# Fitting a nanobody to 6-phosphogluconolactonase

This site mixes greasy side chains, which favor burial, with charged and polar groups that need compensation for any water they lose. A binder must satisfy both across a surface of helix, strand and loop. The target is 6-phosphogluconolactonase from Rhodobacterales, and the binder is a nanobody. All structures and outcomes here come from prediction, not experiment.

Target sequence: MTKLIKFSSVDILMKTLSSHVSNDLREALKINKMVSLSVPGGTTPSPFFDCLCNEDLEWQRVNILLSDERYLPENNIRSNTGLILKHLIQKKASPAKVVSFYDKNLSEEEFVNLNEPQMSALLPINVSVLGMGEDMHTASLFPDSDELTDALESDKTLHVVRPKSQPEARISLSGKALSSAKKTYVLILGEDKLNAYKMACSENSAKKAPIRVVFGSNTQVFWANKV

Starting nanobody: EVQLAESGGGLVEPGGSLRLSCAASGRIDEDYIMGWGRQAPGKQRELVATIIYDGKAGYVDSVKGRFTISRDNAKNTVYLQMNSLKPEDTAVYYCNARPIRLFIGDDGSWGQGTQVTVSS

Modelled complex:
């Protein structure tokens, strides 16, 4: 059963999430040489990254991967890799190993095919942090994409997704890759996202509510109102 | 820094086979993705096969089923077995080592290349 935890402020939420994620990674490092952390892009997780990068952890033993990426160079303003380099790969977390979701010399499909071994070797993800859209998507598993069913059901780790509502192709973790994570946190802010989460809880289909692929006892939803 | 030396190129008839070798001078471990790329005359270099430390491999569609990438971790060496060669496979073949860590402007290491020519 997926647990919703409401916080009194965004600041408390972000500090609590940072503590939980770092503790889970620290526990995983007791029995693993390397551990994996998956994180989303966007402006919502930046305060969480700012907190997390200061946590005391053997960061050189942490592989960081995105849940999804716009297939763009790291210096593009829309790059999720650029965002995590700026906010997460800082201070104590600077030694962390970041997995690339872009190669200027490869098409999107070539990238996915050539890097499947690297990505599959990081599974199961030890700790996954995800966002959720008002359309109940997570990662780049958009309800309005032709690729959705394959990305939800496939045994492949990475998928190219071209959602109708978005300008760039996306590289996304698959539904199975996301659902296999040992611990998942869903980070959502504001009333519109809370309402979308409640709709996802009443929905039977991951095709309509893709966030449902991570529902379960290993998933906590962290919510705070923006105000 | 990892330095890479390729060998095993040559002239072969269509349908033939070659095995390329790549000796690495630095340690290649879990922090690297190893691969083979090729550059045909007048074309850009393209990666065709990759391999990680535990032996899992990836291929582009044009070589899948014909080429096999492998590694011998004890010898610090990566191989490309090329079967059923076609004239379109004619290229300089380069070994590649890419670190997992992402840096702006970091393309990894490439060898000097070995020529493969497929012609009757």
């Amino acid at each position: 059963m997926t647990k919703l935890i409401k916080f009194s402020s965004v600041d408390i939420l972000m500090k609590t999430l940072s503590s939980h994620v770092s503790n889970d990674l620290r526990e995983a490092l007791k029995i693993n040489k390397m551990v994996s952390l998956s994180v989303p892009g966007g402006t919502t997780p930046s305060p969480f990254f700012d907190c997390l990068c200061n946590e005391d952890l053997e960061w050189q033993r942490v592989n960081i991967l995105l849940s999804d990426e716009r297939y763009l160079p790291e210096n593009n303003i829309r790059s999720n890799t650029g965002l995590i380099l700026k906010h997460l790969i800082q201070k104590k977390a600077s030694p962390a190993k970041v997995v690339s979701f872009y190669d200027k010399n490869l098409s999107e499909e070539e990238f996915v095919n050539l890097n499947e071994p690297q990505m599959s070797a990081l599974l199961p993800i030890n700790v996954s942090v995800l966002g959720m859209g008002e359309d109940m998507h997570t990662a780049s598993l958009f309800p309005d994409s032709d690729e959705l069913t394959d990305a939800l059901e496939s045994d492949k780790t990475l998928h190219v997704v071209r959602p109708k509502s978005q300008p760039e192709a996306r590289i996304s973790l698959s539904g199975k890759a996301l659902s296999s994570a040992k611990k998942t946190y869903v980070l959502i802010l504001g009333e519109d996202k809370l309402n979308a989460y409640k709709m996802a809880c009443s929905e039977n289909s991951a095709k309509k509510a893709p966030i449902r692929v991570v529902f379960g006892s290993n998933t906590q939803v962290f919510w705070a109102n923006k105000v | 820094e990892v330095q890479l030396a390729e060998s095993g190129g040559g002239l072969v008839e269509p349908g033939g086979s070659l095995r390329l070798s790549c000796a690495a001078s630095g340690r290649i471990d879990e922090d690297y993705i190893m691969g083979w790329g090729r550059q045909a005359p007048g074309k850009q270099r393209e990666l065709v096969a990759t391999i990680i430390y535990d032996g899992k491999a990836g291929y582009v569609d044009s070589v899948k089923g014909r080429f096999t990438i492998s590694r011998d971790n004890a010898k610090n060496t990566v191989y490309l077995q090329m079967n059923s060669l076609k004239p379109e496979d004619t290229a300089v073949y380069y070994c590649n080592a890419r670190p997992i860590r992402l840096f702006i402007g970091d393309d990894g290491s490439w060898g000097q290349g070995t020529q493969v020519t497929v012609s009757s």

Numbering is sequential along each chain, not an antibody scheme. The nanobody's CDR1 and CDR2 loops initially face the target's helix around Leu114, Pro117 and Gln118, while CDR3 reaches the target's strand at Val98. Each round makes substitutions in the nanobody and compares the result with the baseline, the best design so far.

## Round 1: I52L + Y59F

Q: What happens when CDR2 swaps isoleucine for leucine and drops a tyrosine hydroxyl?

A: Predicted affinity is lower. Ile52 packs against the target's Pro117 and Gln118, while Tyr59 only grazes its Asn113 and Leu114. The variant has no reliable pose, and either substitution could be responsible. The starting design remains the baseline.

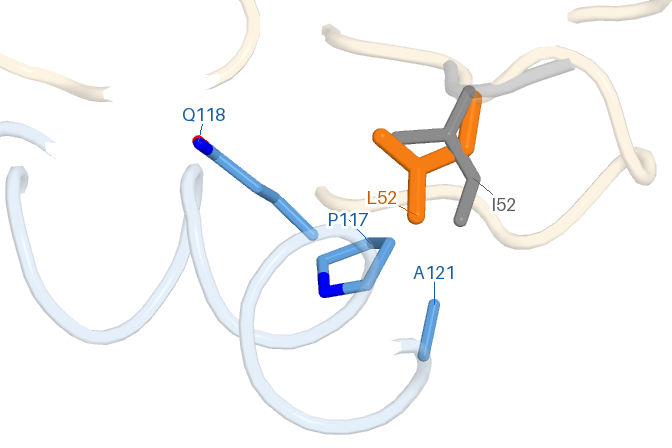
I52L overlaid on the earlier pose near target Pro117, Gln118 and Ala121, with the old side chain gray, the new one orange and target residues blue. Dashes in these pictures mark polar contacts in a single prediction; the text goes by what most predictions agree on, which may be fewer bonds.

## Round 2: I52M

Q: How does methionine fare at position 52?

A: It is predicted to destabilize the complex greatly and is discarded. Ile52's packing on the target's Pro117 and Gln118 gives way to an uncertain pose. Both side chains are hydrophobic, so isoleucine's compact, branched shape may be what matters.

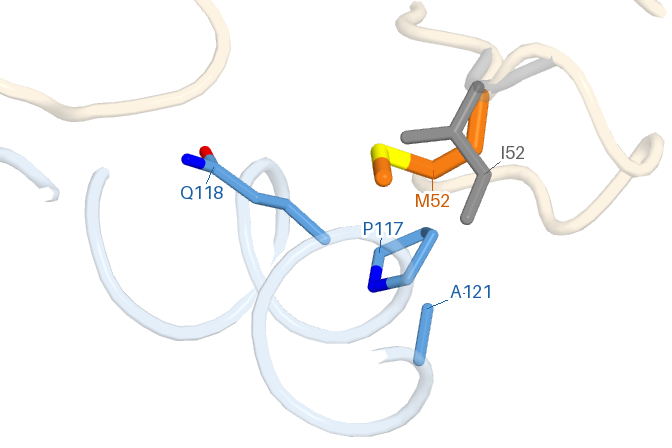
I52M overlaid on the earlier pose near target Pro117, Gln118 and Ala121.

## Round 3: E30G + D107E

Q: What follows from removing an acid in CDR1 and lengthening one in CDR3?

A: The baseline stays, as predicted affinity is lower. Glu30 only brushes the target's Lys33, and Asp107 has no lasting target contact, yet the variant cannot be placed reliably. These contacts do not explain the loss.

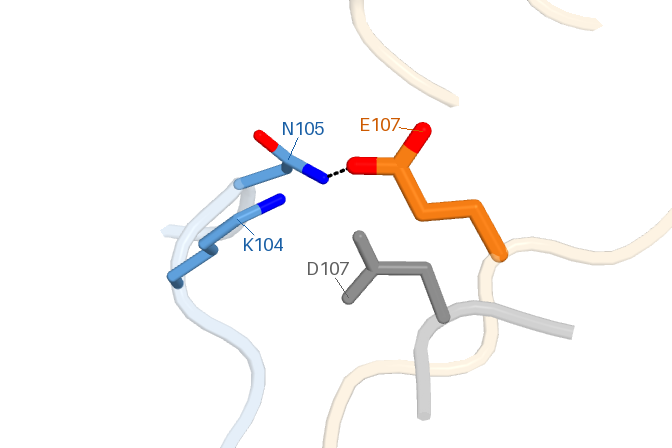
D107E with target Lys104 and Asn105.

## Round 4: I52W

Q: What does tryptophan do at position 52?

A: Predicted affinity is much lower, so Ile52 stays. No dependable pose replaces its packing on the target's Pro117 and Gln118. As with methionine, shape is the likely issue: a broad indole may not fit where isoleucine does.

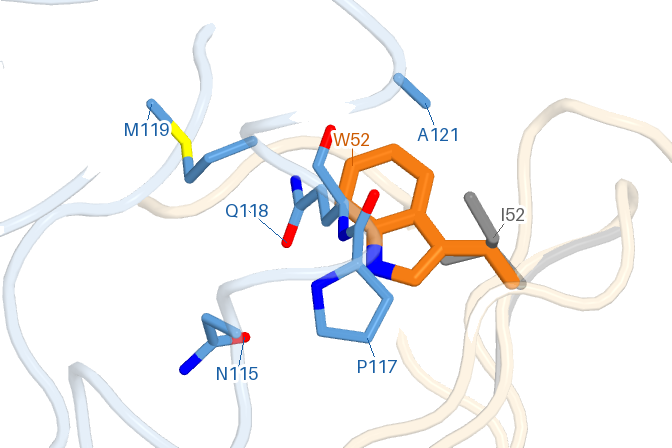
I52W overlaid on the earlier pose near target Pro117, Gln118 and Met119.

## Round 5: I33L

Q: Does moving a methyl branch in CDR1 matter?

A: It is predicted to stabilize the complex greatly, and I33L enters the baseline. Leu33 packs on the target's Gln118 just as Ile33 does, but the pose shifts. The nanobody's Lys56 gains a hydrogen bond to Ser120, Val60 meets Glu110, and Arg101 meets Asn63. Its Asp31 loses a salt bridge to Lys97, and Leu102 leaves Thr81. The benefit probably comes from reseating the whole interface.

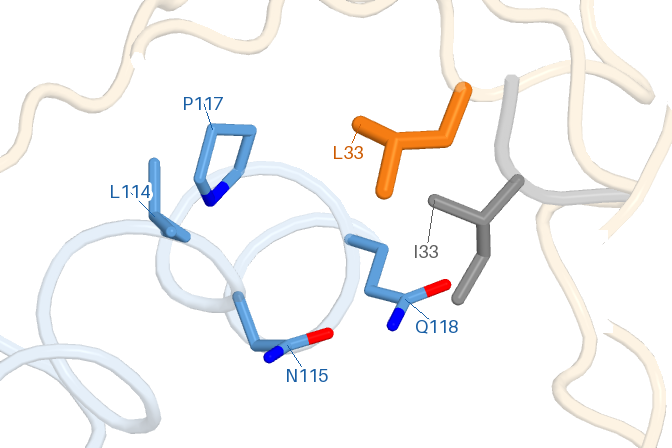
I33L with target Leu114, Pro117 and Gln118.

## Round 6: L33V + R98K + R101W

Q: What comes of shrinking position 33 and replacing CDR3's arginines?

A: Predicted affinity is higher, and all three carry forward. Val33 still packs on the target's Gln118. Lys98 skims that residue, giving up Arg98's salt bridge to the target's Asp103. Trp101 covers the target's Met34 and Asn63 as Arg101 does, with a ring that plausibly suits methionine better.

Elsewhere, the nanobody's Asp31 forms a salt bridge with Lys33, its Ile100 makes a backbone hydrogen bond to Gln118, and its Glu46 escapes the like charge of Glu110. No single substitution can be credited.

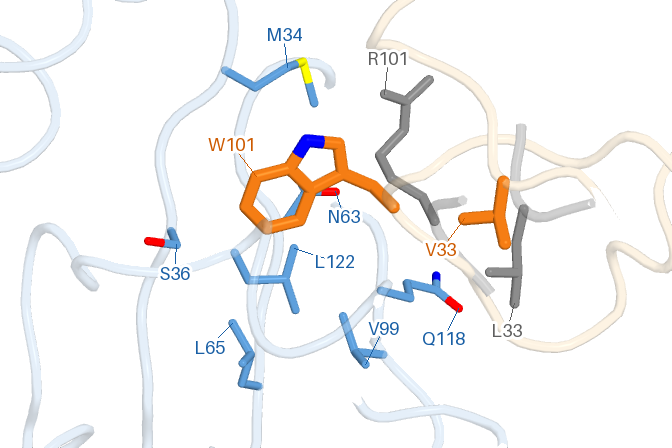
R101W and L33V with target Met34, Asn63 and Gln118.

## Round 7: I52Q + A57F + Y59T

Q: How does CDR2 respond to a new amide, a new ring and a smaller residue at 59?

A: The set is predicted to destabilize the complex sharply and is dropped. Gln52 still packs on the target's Pro117, while positions 57 and 59 stay marginal. The nanobody's Lys56 loses contact with Pro117. Poorer nonpolar cover of that proline may contribute, but the substitutions cannot be separated.

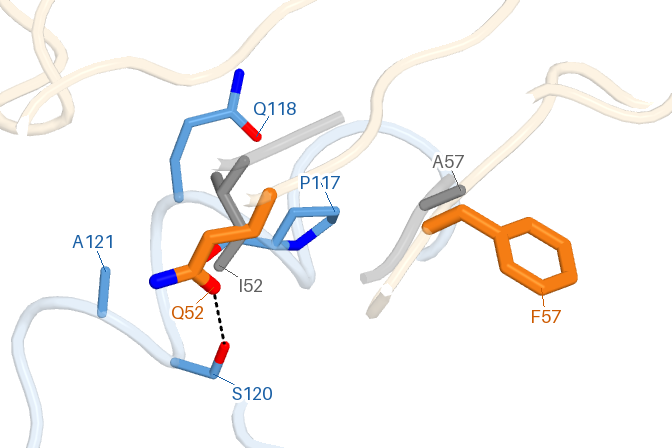
I52Q and A57F with target Pro117, Gln118 and Ser120.

## Round 8: W101Q

Q: What if glutamine replaces the CDR3 tryptophan?

A: Predicted affinity is lower, and Trp101 stays. Gln101 keeps the target's Asn63 but loses Met34. The nanobody's Leu102 gains a backbone hydrogen bond with Ser100 and packing on Asn115, apparently too little to replace a ring against methionine.

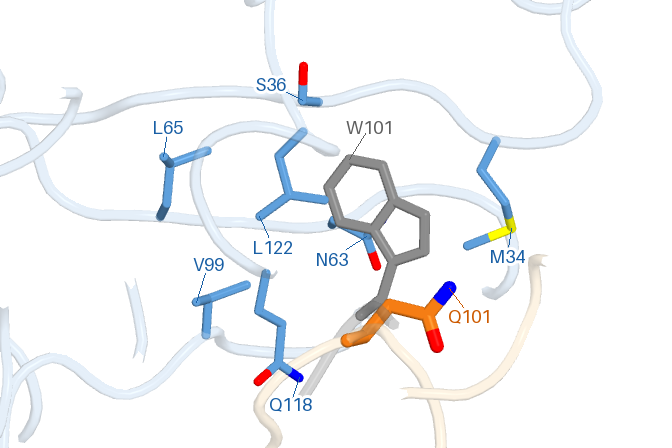
W101Q with target Met34, Ser36 and Asn63.

## Round 9: D54N + I104L

Q: What results from neutralizing a CDR2 aspartate and swapping isomers in CDR3?

A: The pair is predicted to stabilize the complex and joins the baseline. Neither Asp54 nor Asn54 holds a target contact. Ile104 packs on the target's Val98 and shares a backbone hydrogen bond with it; Leu104 loses that bond but packs on both Val98 and Ser100. Broader packing or the removed charge could account for the gain.

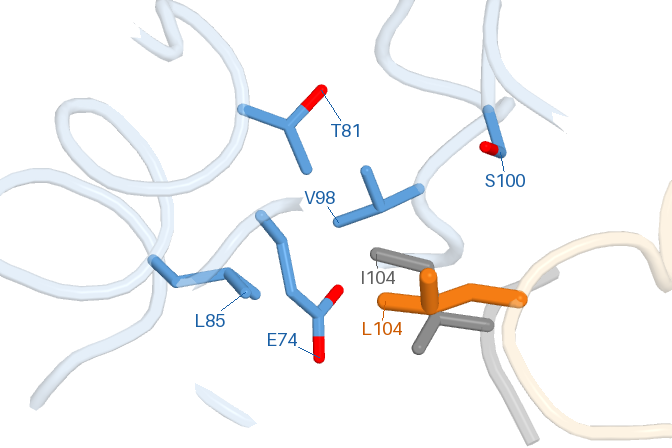
I104L with target Val98 and Ser100.

## Round 10: F103L

Q: How does leucine compare with phenylalanine at this CDR3 position?

A: Predicted affinity is essentially unchanged, so the baseline keeps Phe103. Its ring lies on the target's Val99, Gln118 and Met119, whereas Leu103 lies on Lys97 and Val99. The nanobody's Ile52 gains packing on Gln118 and Trp101 on Ser36 and Asn63, while Lys56 loses packing on Glu116 and Ser120. The trades seem to cancel.

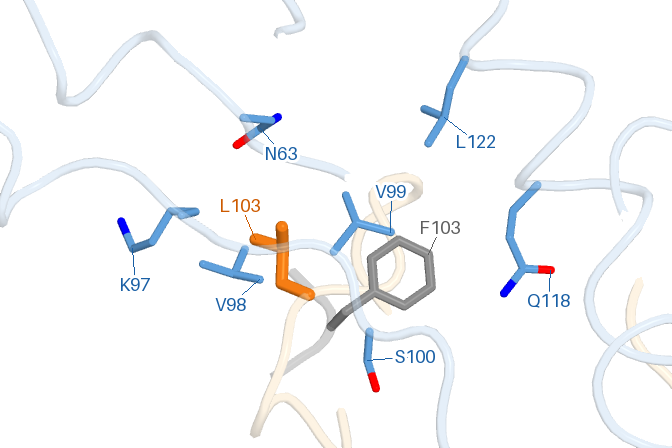
F103L with target Lys97, Val99 and Gln118.

## Round 11: G58R

Q: What happens when a CDR2 glycine becomes arginine?

A: Predicted affinity is far lower, and the substitution is rejected. Gly58 lightly touches the target's Asn113, Leu114 and Pro117; with Arg58, the pose is uncertain. There may be little room for a side chain, or the nanobody may need glycine's backbone freedom.

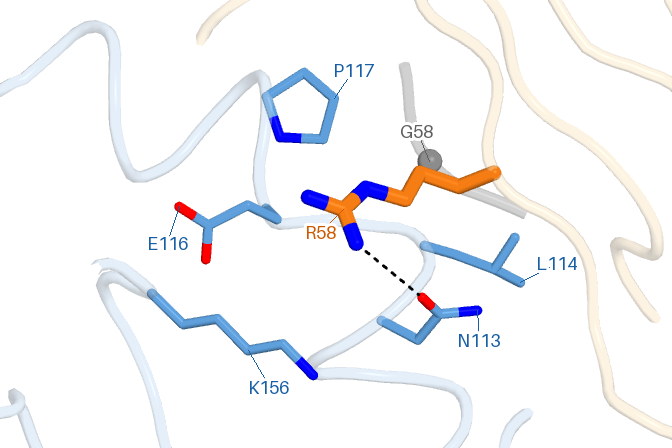
G58R with target Asn113, Leu114 and Pro117.

## Round 12: Y59N + F103Y

Q: What is the effect of an amide at 59 and an added hydroxyl at 103?

A: Together they are predicted to destabilize the complex severely, leaving the baseline as it is. Asn59, like Tyr59, just skirts the target's Asn113 and Leu114. Tyr103 abandons the target's Val99, Gln118 and Met119 and merely grazes Val98. The nanobody's Trp101 gains Asn63, and Asp61 stops packing on Glu110. A hydroxyl may be costly to bury here, though Y59N could also contribute.

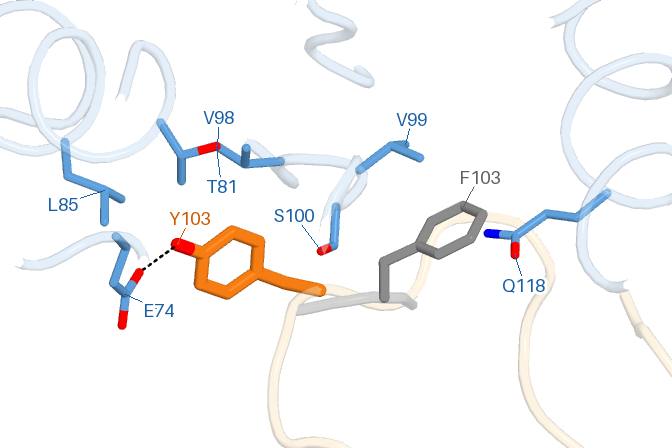
F103Y with target Val98, Val99 and Gln118.

## Round 13: T50S + G58F

Q: What if CDR2 loses a methyl at 50 and gains a ring at 58?

A: Predicted affinity is much lower, and neither is kept. Thr50 packs on the target's Leu114 and hydrogen-bonds to its backbone; Ser50 instead touches Pro117 in a shifted pose. Phe58 packs on the target's Glu116, Pro117 and Ser120. The nanobody's Ile52 slides from Pro117 to Ser120 and Ala121, and Lys56 loses its salt bridge to Glu116. The new packing seems to displace more useful contacts.

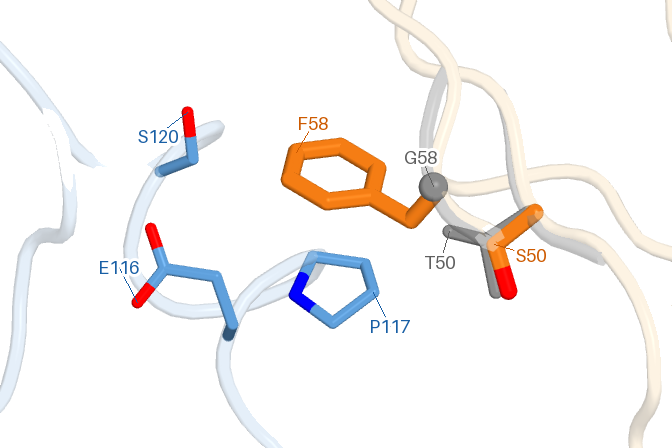
G58F and T50S near target Glu116, Pro117 and Ser120, with the old binder overlaid on the new pose.

## Round 14: V33I + G58F

Q: How does phenylalanine at 58 fare alongside isoleucine at 33?

A: This pair is predicted to destabilize the complex greatly and is set aside. With no trustworthy pose, Val33's packing on the target's Gln118 has no clear counterpart. Crowding at 58 would fit the earlier rounds, but Ile33 is also suspect, having ranked well below leucine.

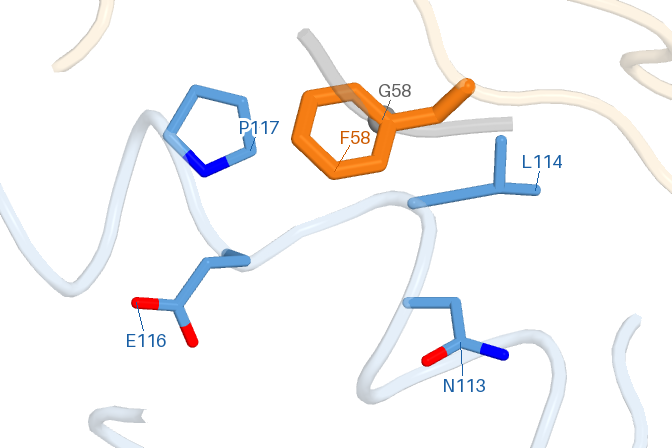
G58F with target Asn113, Leu114 and Pro117.

## Round 15: I52T + W101G + L104I

Q: What follows from trimming positions 52 and 101 while restoring isoleucine at 104?

A: Predicted affinity is lower, so the baseline holds. Thr52 keeps the target's Pro117. Gly101 trades Trp101's packing, now on the target's Met34 and Lys97, for a backbone hydrogen bond to Gln118. Ile104 and Leu102 add backbone bonds with the target's Val98 and Ser100, respectively, but Lys56 loses Glu116 and Ser120. The added bonds apparently do not repay the lost packing and salt bridge.

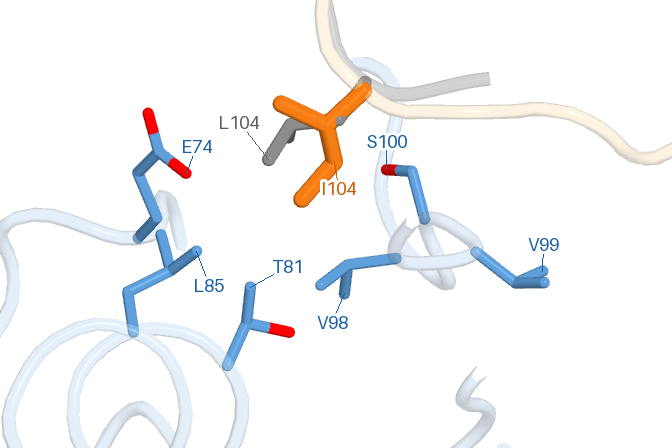
L104I with target Val98, Val99 and Ser100.

## Round 16: K56Y + G58P

Q: How do tyrosine and proline behave in CDR2?

A: Predicted affinity is far lower, and both are discarded. Lys56 packs along the target's Glu116, Pro117 and Ser120 and forms a salt bridge with Glu116. Tyrosine cannot supply that charge, and proline restricts the backbone where Gly58 leaves it free. Either could explain why no convincing pose emerges.

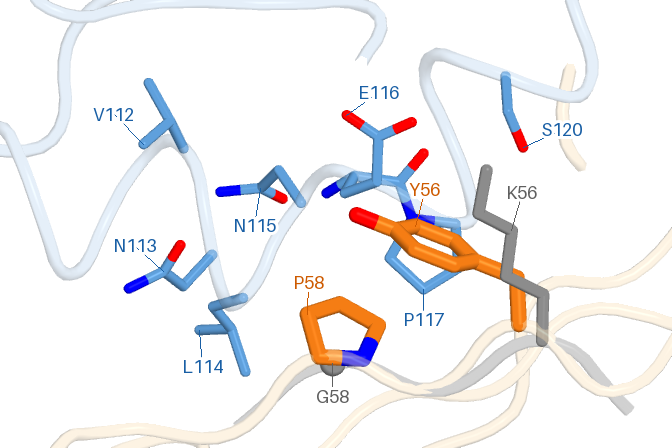
K56Y and G58P overlaid on the earlier pose near target Glu116, Pro117 and Ser120.

## Round 17: W101Q

Q: What does glutamine at 101 do in a baseline carrying Asn54 and Leu104?

A: It is predicted to destabilize the complex strongly, so Trp101 remains. Gln101 touches the target's Asn63 in place of Met34 and Lys97. The nanobody's Lys56 gains a hydrogen bond to Ser120 and its Asp61 moves off the like-charged Glu110, yet these evidently do not offset losing the ring.

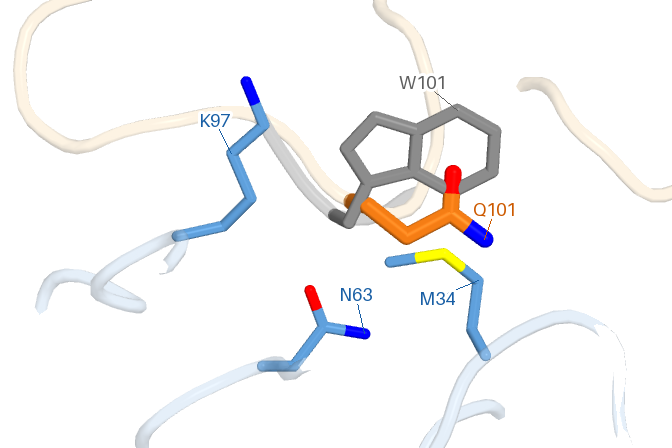
W101Q with target Met34, Asn63 and Lys97.

## The resulting design

The best design comes from round 9 and differs from the start by I33V + D54N + R98K + R101W + I104L. Its predicted affinity is far higher, and its interface is modelled with confidence.

Final nanobody: EVQLAESGGGLVEPGGSLRLSCAASGRIDEDYVMGWGRQAPGKQRELVATIIYNGKAGYVDSVKGRFTISRDNAKNTVYLQMNSLKPEDTAVYYCNAKPIWLFLGDDGSWGQGTQVTVSS

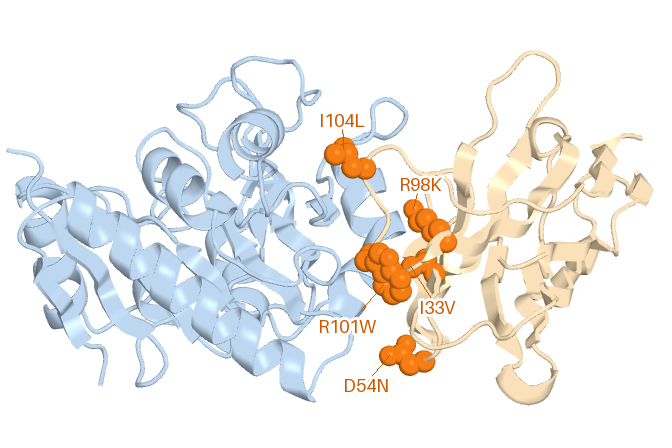
The final complex, with the target pale blue, the binder pale orange and side chains that differ from the start as orange spheres.

## What this target wants

Along the target's helix, the predictions favor a close fit: nanobody Thr50 bonded to the Leu114 backbone, Ile52 on Pro117, positively charged Lys56 beside Glu116, and glycine at 58. Leucine or valine at 33 suits the target's Gln118, which also hydrogen-bonds with the backbone of the nanobody's Ile100. At the edges, the nanobody's Val60 rests on Glu110 and Leu114, and its Asp31 pairs with Lys33.

In CDR3, they favor hydrophobic cover: tryptophan at 101 over the target's Met34 and Lys97, phenylalanine or leucine at 103 on Val99, and leucine at 104 on Val98 and Ser100, though that leucine's benefit is never isolated.

They disfavor methionine or tryptophan at 52, arginine at 58 and glutamine at 101. Phenylalanine or proline at 58, tyrosine at 103 and loss of Lys56 also look risky, although each is tested only in combination.